User: An arginine on a helix of my target, the HTH arsR-type domain-containing protein from Thioclava pacifica, faces the CDR2 loop of a nanobody.

Target: MRILEAQEPKWRRMLLSVLSALAEPTRLEAMRLLRDGNEHCVCELMERIGATQSRMSRHMRVLKDAGLVIDRRDRQWVRYRLNPTMPAEIALVLEAIVRVGSANDRSAA

Starting nanobody: QVQLQESGGGLVQPGGSLRLSCAASGSISSINIMGWYRQTPGNQRELVATILSGGITDYADSLKGRFTISRENAENTVYLQMNSLKPEDTAIYYCKYTDYSRGSPVKYYWGQGTQVTVSS

Predicted starting complex, target first:
């Protein structure tokens, strides 16, 4: 199989980085929790997801490196939120992804 | 530029219902998300529900079954039907519009908020 080696479009590299970052259950759930646009401390993410601080920090770095979240140090804790300047196309992809399986009538009713 | 006009808030007894409306005007993108957040004093805004211009919804897990979001694209208006209201639903409810114009960073617009008070 041949892969185009010349100038891969920036949009494709960005999209693949995003998809790779989201292909992990912990990171996907973190993005669901952050979808409200608020800052959440890493401690809250650890508690709600059930991950250790070191594992959560590594996951959040992957998301940050993909441009999906930004962080802020708040004393002894790091706080995360969605990247507010995410490219619109990527933001829309993320919105669709976090909605998979979350329909208004998907409960067992 | 997008302007949002909220309406439908008010005082209601526990168990009652309210229907919030938010009309968007201005430079409306074909791909957008409209939705509702709420805020109590001393707390961050809490997601309530959102709806894509294509109709796909997202609800806060704690609110499923009591609240229903819908939209009317011809009038760029989103609605929140709130049933079985409880005192803990008391908050300022904000409309949010998210613009997904191609080639630009995502942009967010907020309404001024409408008060919902659930009290006997």
């Amino acid at each position: 199989m041949r892969i185009l080696e010349a100038q891969e479009p920036k949009w494709r590299r960005m999209l693949l980085s995003v998809l790779s970052a989201l292909a992990e259950p912990t990171r996907l759930e973190a993005m669901r929790l952050l979808r409200d646009g608020n800052e959440h401390c890493v401690c809250e993410l650890m508690e709600r997801i059930g991950a250790t601080q070191s594992r959560m920090s590594r996951h959040m770095r992957v998301l940050k490196d993909a441009g999906l979240v930004i962080d802020r140090r708040d004393r002894q804790w790091v706080r995360y939120r969605l990247n507010p300047t995410m490219p619109a196309e990527i933001a829309l992809v993320l919105e669709a992804i976090v909605r998979v399986g979350s329909a208004n009538d998907r409960s067992a009713a | 530029q997008v302007q949002l006009q909220e309406s439908g808030g008010g005082l209601v007894q526990p168990g009652g219902s309210l229907r919030l409306s938010c009309a968007a005007s201005g430079s409306i993108s074909s791909i957008n998300i409209m939705g509702w957040y709420r805020q109590t004093p001393g707390n961050q805004r809490e997601l309530v529900a959102t709806i894509l211009s294509g109709g796909i919804t997202d609800y806060a897990d704690s609110l499923k079954g009591r609240f229903t979001i819908s939209r009317e694209n011809a009038e760029n208006t989103v609605y929140l039907q709130m049933n079985s209201l409880k005192p803990e639903d008391t908050a300022i409810y904000y409309c949010k519009y998210t613009d997904y114009s191609r080639g630009s960073p995502v942009k967010y617009y907020w309404g001024q908020g409408t008060q919902v008070t659930v009290s006997s």

How do they fit together?

Advisor: That arginine is target R99, numbering each chain sequentially. The binder's T50, L52, I56 and D58 gather around it. CDR3 follows the target's loop from P84 into the helix bearing A88 to E95, where CDR1 joins it, and the framework meets target R35, D36 and N38. Structures and effects here are computed, not measured, with each outcome reflecting a model's assessment of the interface. Each variant builds on the best design so far, and only improvements carry forward.

User: Do D58N, Y59E and S101T together reduce affinity?

Advisor: Yes, predicted affinity falls sharply. In CDR2, D58 forms a salt bridge with target R35, and Y59 makes a backbone hydrogen bond to it; S101 in CDR3 only grazes target A88. The variant cannot be placed reliably. Losing the charge pair may matter, but no change is isolated.

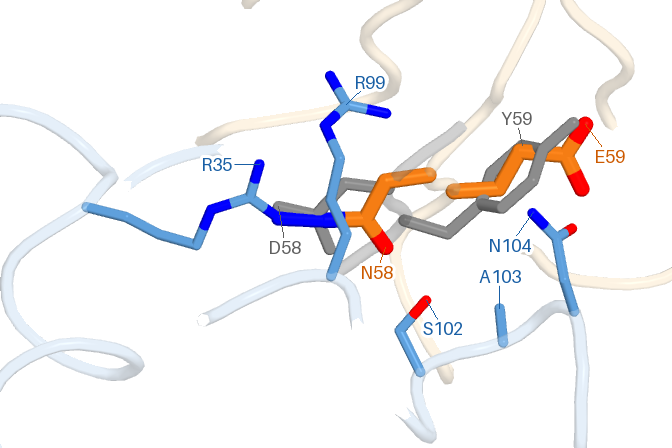
D58N and Y59E near target R35, R99 and N104, with old side chains gray, new ones orange and target residues blue. The close-ups each come from a single predicted structure, whose polar contacts are dashed; the text goes by what most predictions agree on, which may be fewer bonds.

User: Could I33L boost binding?

Advisor: Yes, predicted binding improves, and L33 is kept. Both isomers rest against target E95 from CDR1. Elsewhere, binder R102 gains a salt bridge to target E89, while binder D61 loses one to target R32 and binder Y100 loses its hydrogen bond to E95. This mixed exchange does not clearly explain the gain.

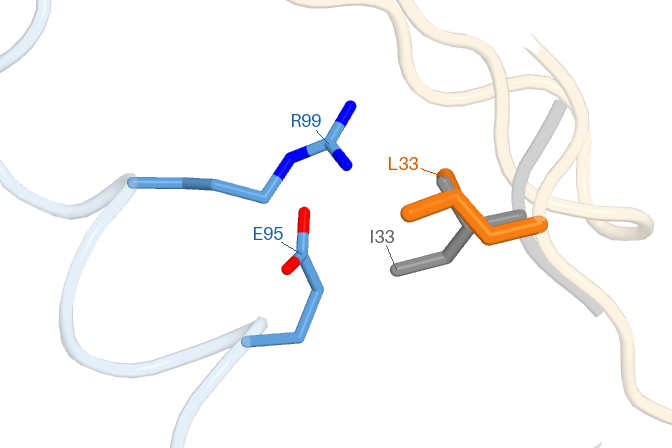
I33L beside target E95 and R99.

User: Is G103S with V106A predicted to be an improvement?

Advisor: No, a large step backward. These CDR3 residues make backbone hydrogen bonds, G103 to target E89 and V106 to target M86, and the valine lies against target M86 and A91. No dependable pose emerges for the variant. Serine may restrict a turn that glycine allows, or alanine may leave a gap.

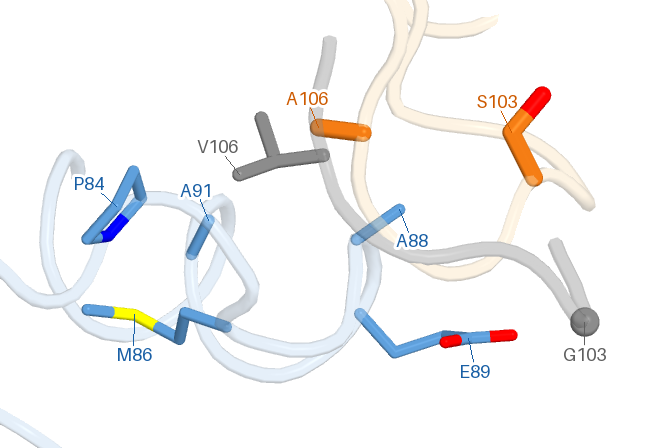
G103S and V106A near target M86, E89 and A91.

User: Suppose I56N and R102P are introduced. What happens?

Advisor: Binding is expected to improve, and both carry forward. In CDR2, N56 retains isoleucine's backbone hydrogen bond to target R99 and adds another hydrogen bond, plausibly because an amide suits arginine's donor groups. In CDR3, P102 still touches target E89 but gives up the salt bridge. Either change could be responsible.

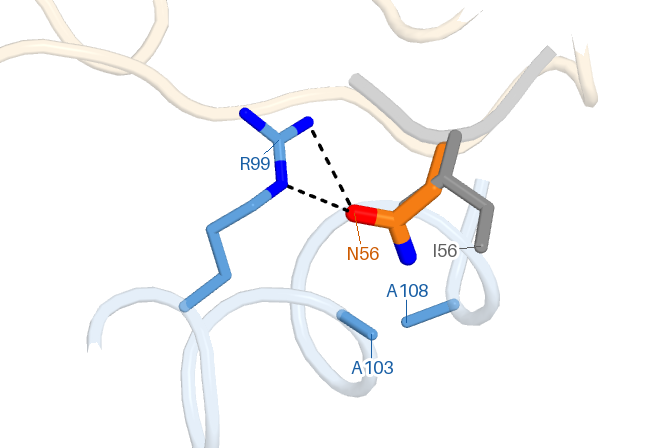
I56N beside target R99 and A103.

User: Do Y59Q and Y100M lower affinity?

Advisor: Yes, modelled affinity decreases. Binder position 59 now has no lasting target contact as either residue. In CDR3, M100 covers target A91 and L92 as tyrosine does, while binder V106 shifts from target A91 to A88. A rigid ring may suit this nonpolar patch better than a flexible chain.

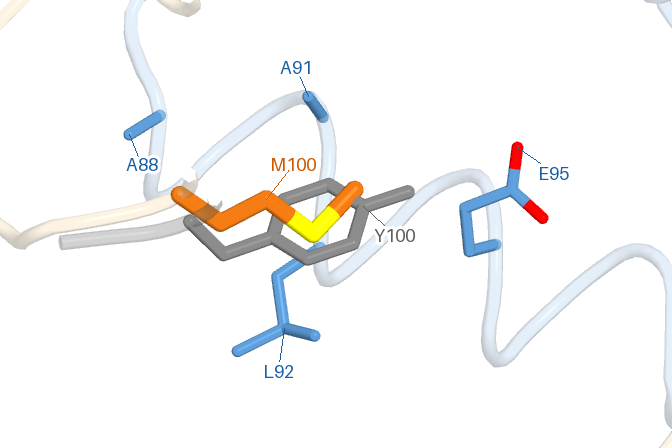
Y100M against target A91 and L92.

User: Could N56L, T57I and P102D strengthen binding?

Advisor: No, predicted binding is much weaker. L56 loses asparagine's hydrogen bonds to target R99, while neighboring position 57 stays peripheral. D102 replaces proline's contact with a negative charge near target E89. Lost bonding and repulsion are both plausible causes.

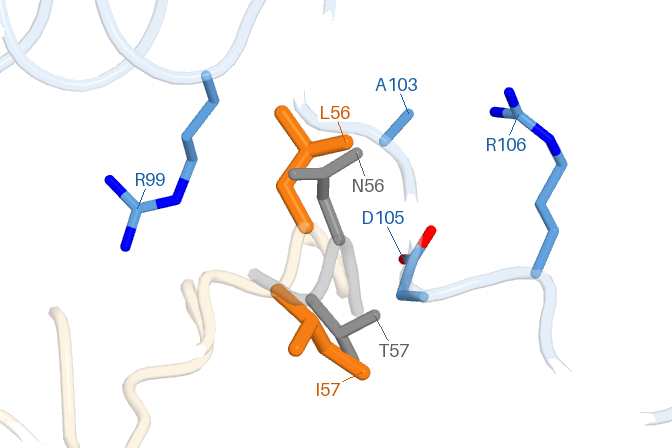
N56L and T57I near target R99 and R106.

User: Does S104T improve on the best design so far?

Advisor: No, they are predicted to be roughly equal. Either residue pairs its CDR3 backbone with that of target A88, a hydrogen bond that presumably gains nothing from an extra methyl group.

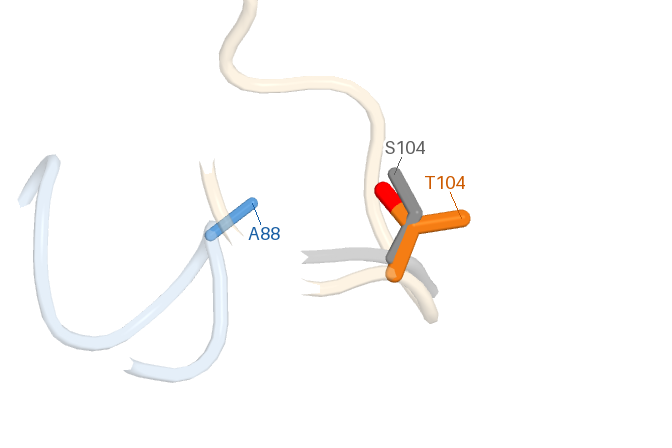
S104T beside target A88.

User: What happens with L52G, T57V and G103S?

Advisor: Binding is expected to weaken greatly. In CDR2, L52 leans on target R99 and T57 merely brushes it, while G103 hydrogen bonds to target E89. The variant's placement is too uncertain to read new contacts. Both variants containing G103S fare badly, which casts suspicion on it, though removing the leucine side chain could also hurt.

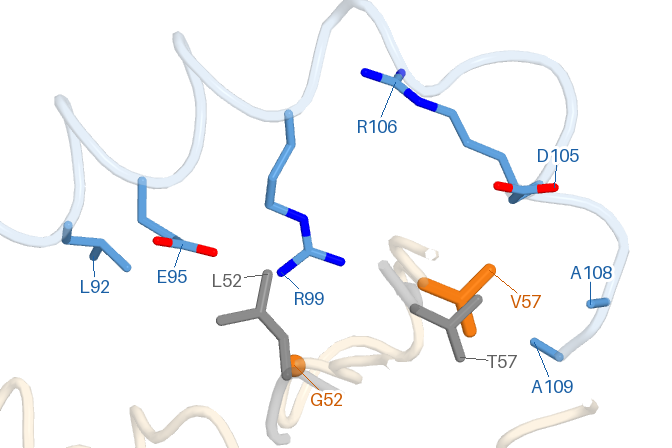
L52G and T57V near target E95, R99 and R106.

User: Does Y108V reduce affinity?

Advisor: Yes, computed affinity drops. This CDR3 tyrosine rests on target P84, whereas valine makes no stable contact. Aromatic rings stack well on proline, and valine is probably too short to reach.

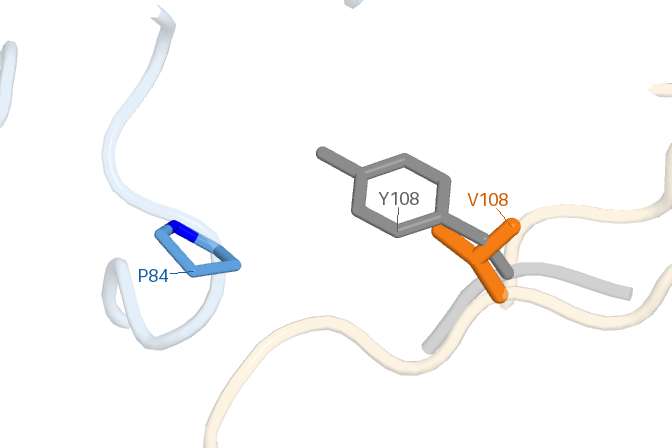
Y108V beside target P84.

User: Could L33F with T57Q boost binding?

Advisor: No, predicted binding falls steeply. F33 keeps leucine's contact with target E95 and also reaches target R99, which loses its contact with binder L52. Q57, like threonine, hardly engages. The bulky ring may disturb the fit around that arginine.

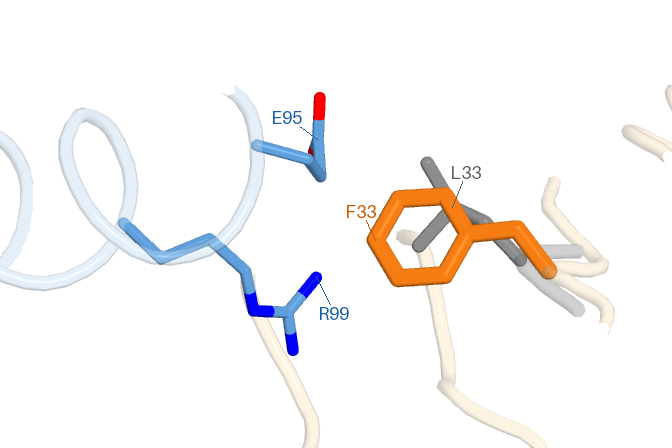
L33F beside target E95 and R99.

User: Is the variant with N56I, T57I and P105G an improvement?

Advisor: No, it is a large predicted setback. I56 keeps only the backbone hydrogen bond to target R99, and position 57 remains marginal. In CDR3, P105 sits against target T85, but glycine only skims T85 through A88. A looser loop may compound the lost hydrogen bond.

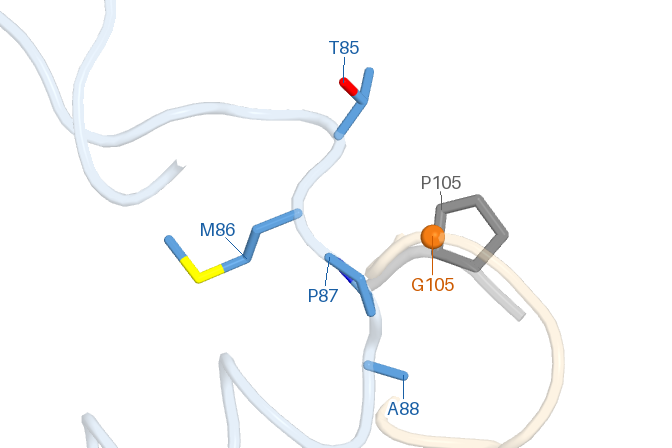
P105G along target T85, M86, P87 and A88.

User: Suppose the binder gets L33R and T57S. What follows?

Advisor: Modelled binding weakens greatly. R33 trades leucine's packing for a salt bridge with target E95, but brings positive charge close to target R99. Although S57 gains a backbone hydrogen bond to R99, binder T50 and L52 both lose hold of it. Disrupting that arginine's surroundings apparently outweighs the new bonds.

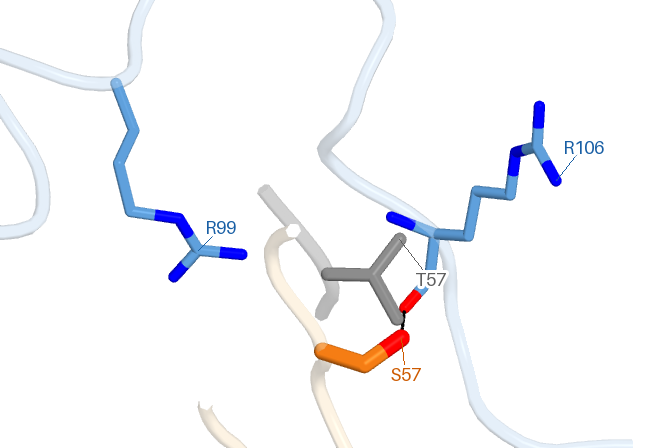
T57S near target R99 and R106.

User: Do N56W and D58S lower affinity?

Advisor: Yes, predicted affinity is far lower. W56 lies against target A96 and R99, keeping the backbone bond but losing asparagine's additional one. S58 offers target R35 a hydrogen bond in place of a salt bridge. Added bulk seems a poor substitute for these polar partners.

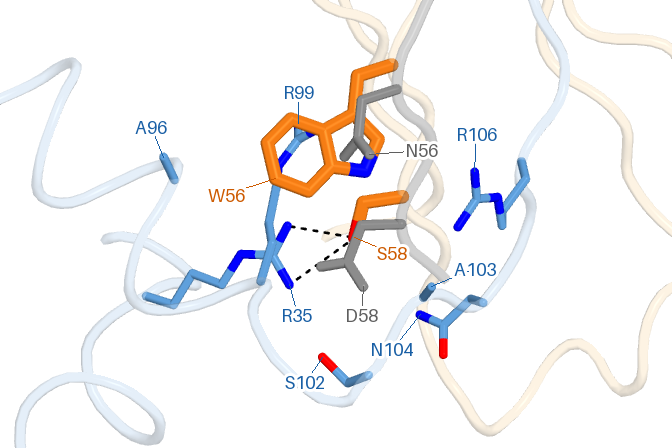
N56W and D58S near target R35, A96 and R99.

User: Could S101T and P102V strengthen binding?

Advisor: No, binding is expected to stay level. Binder position 101 still only grazes target A88, and valine meets target E89 as proline does. This part of CDR3 seems to tolerate small, uncharged replacements.

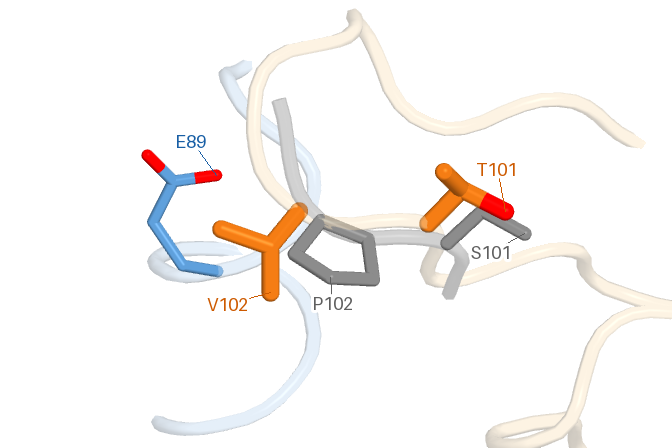
S101T and P102V near target E89.

User: Is Y100F with P105G predicted to do better?

Advisor: No, far worse. F100 retains the contacts with target A91 and L92 and adds target E95, while G105 loses proline's fit against target T85. Both variants with P105G suffer, suggesting this position needs a side chain, though tyrosine's missing hydroxyl may also count.

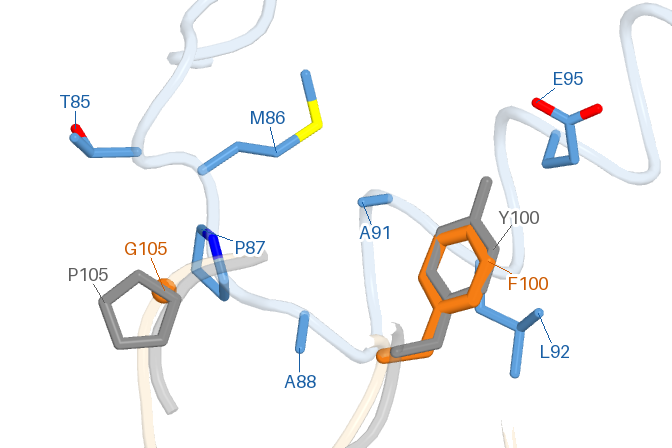
Y100F and P105G near target T85, A91, L92 and E95.

User: What happens if Y108F is introduced?

Advisor: Predicted binding hardly moves, so tyrosine stays in the best design so far. Phenylalanine also rests on target P84, and binder V106 gains packing against target M86. Taken with Y108V, this suggests that the ring matters and the hydroxyl is dispensable.

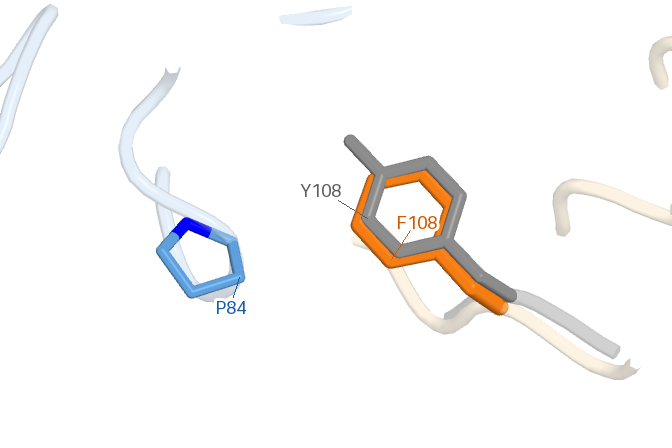
Y108F beside target P84.

User: Do T57V, P105L and Y108F reduce affinity?

Advisor: No, predicted affinity increases, and all three are kept. L105 and F108 preserve the contacts with target T85 and P84, and V57 stays at the edge. Binder V106 gains packing on target M86, while binder P102 slips off target E89. Since Y108F alone is neutral, leucine fitting the target's loop is a plausible explanation, but T57V or the combination could contribute.

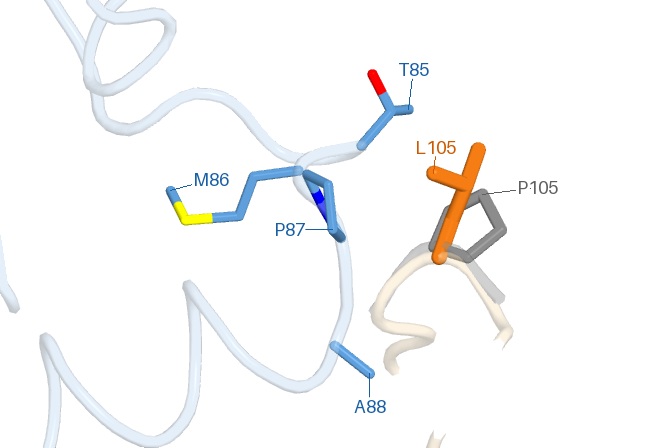
P105L along target T85, M86, P87 and A88.

User: Which design is best overall?

Advisor: The one carrying I33L, I56N, T57V, R102P, P105L and Y108F. Its interface is confidently modelled, and it is predicted to bind far better than the start.

Final nanobody: QVQLQESGGGLVQPGGSLRLSCAASGSISSINLMGWYRQTPGNQRELVATILSGGNVDYADSLKGRFTISRENAENTVYLQMNSLKPEDTAIYYCKYTDYSPGSLVKFYWGQGTQVTVSS

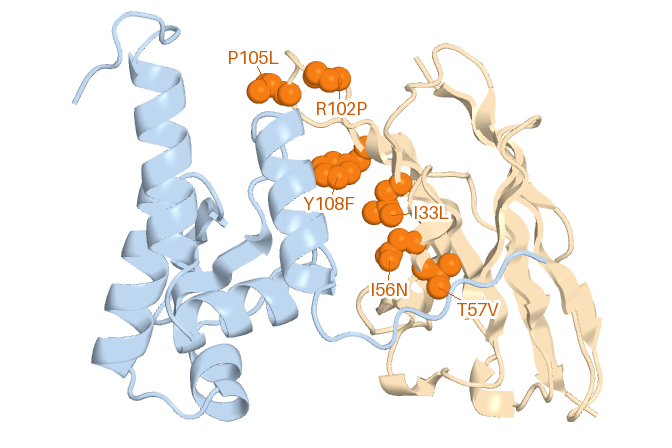
The final complex, with the target pale blue, the binder pale orange and side chains that differ from the start as orange spheres.

User: What does this target want from a binder?

Advisor: The predictions favor a close, partly polar setting for target R99: hydrogen bonds from binder T50 and N56, packing from L52, and an acidic D58 that also pairs with target R35. At binder position 33 they favor leucine against target E95.

In CDR3, they favor backbone hydrogen bonds from G103, S104 and V106 to target E89, A88 and M86. Packing supports these: tyrosine at 100 over target A91 and L92, leucine or proline at 105 on target T85, valine at 106, and an aromatic ring at 108 on target P84.

They disfavor losing that ring. With less certainty, because these changes come in combinations, they also argue against a ring or positive charge at binder position 33, hydrophobic residues at 56, neutralizing 58, an acid at 102, serine at 103, and shrinking 52, 105 or 106.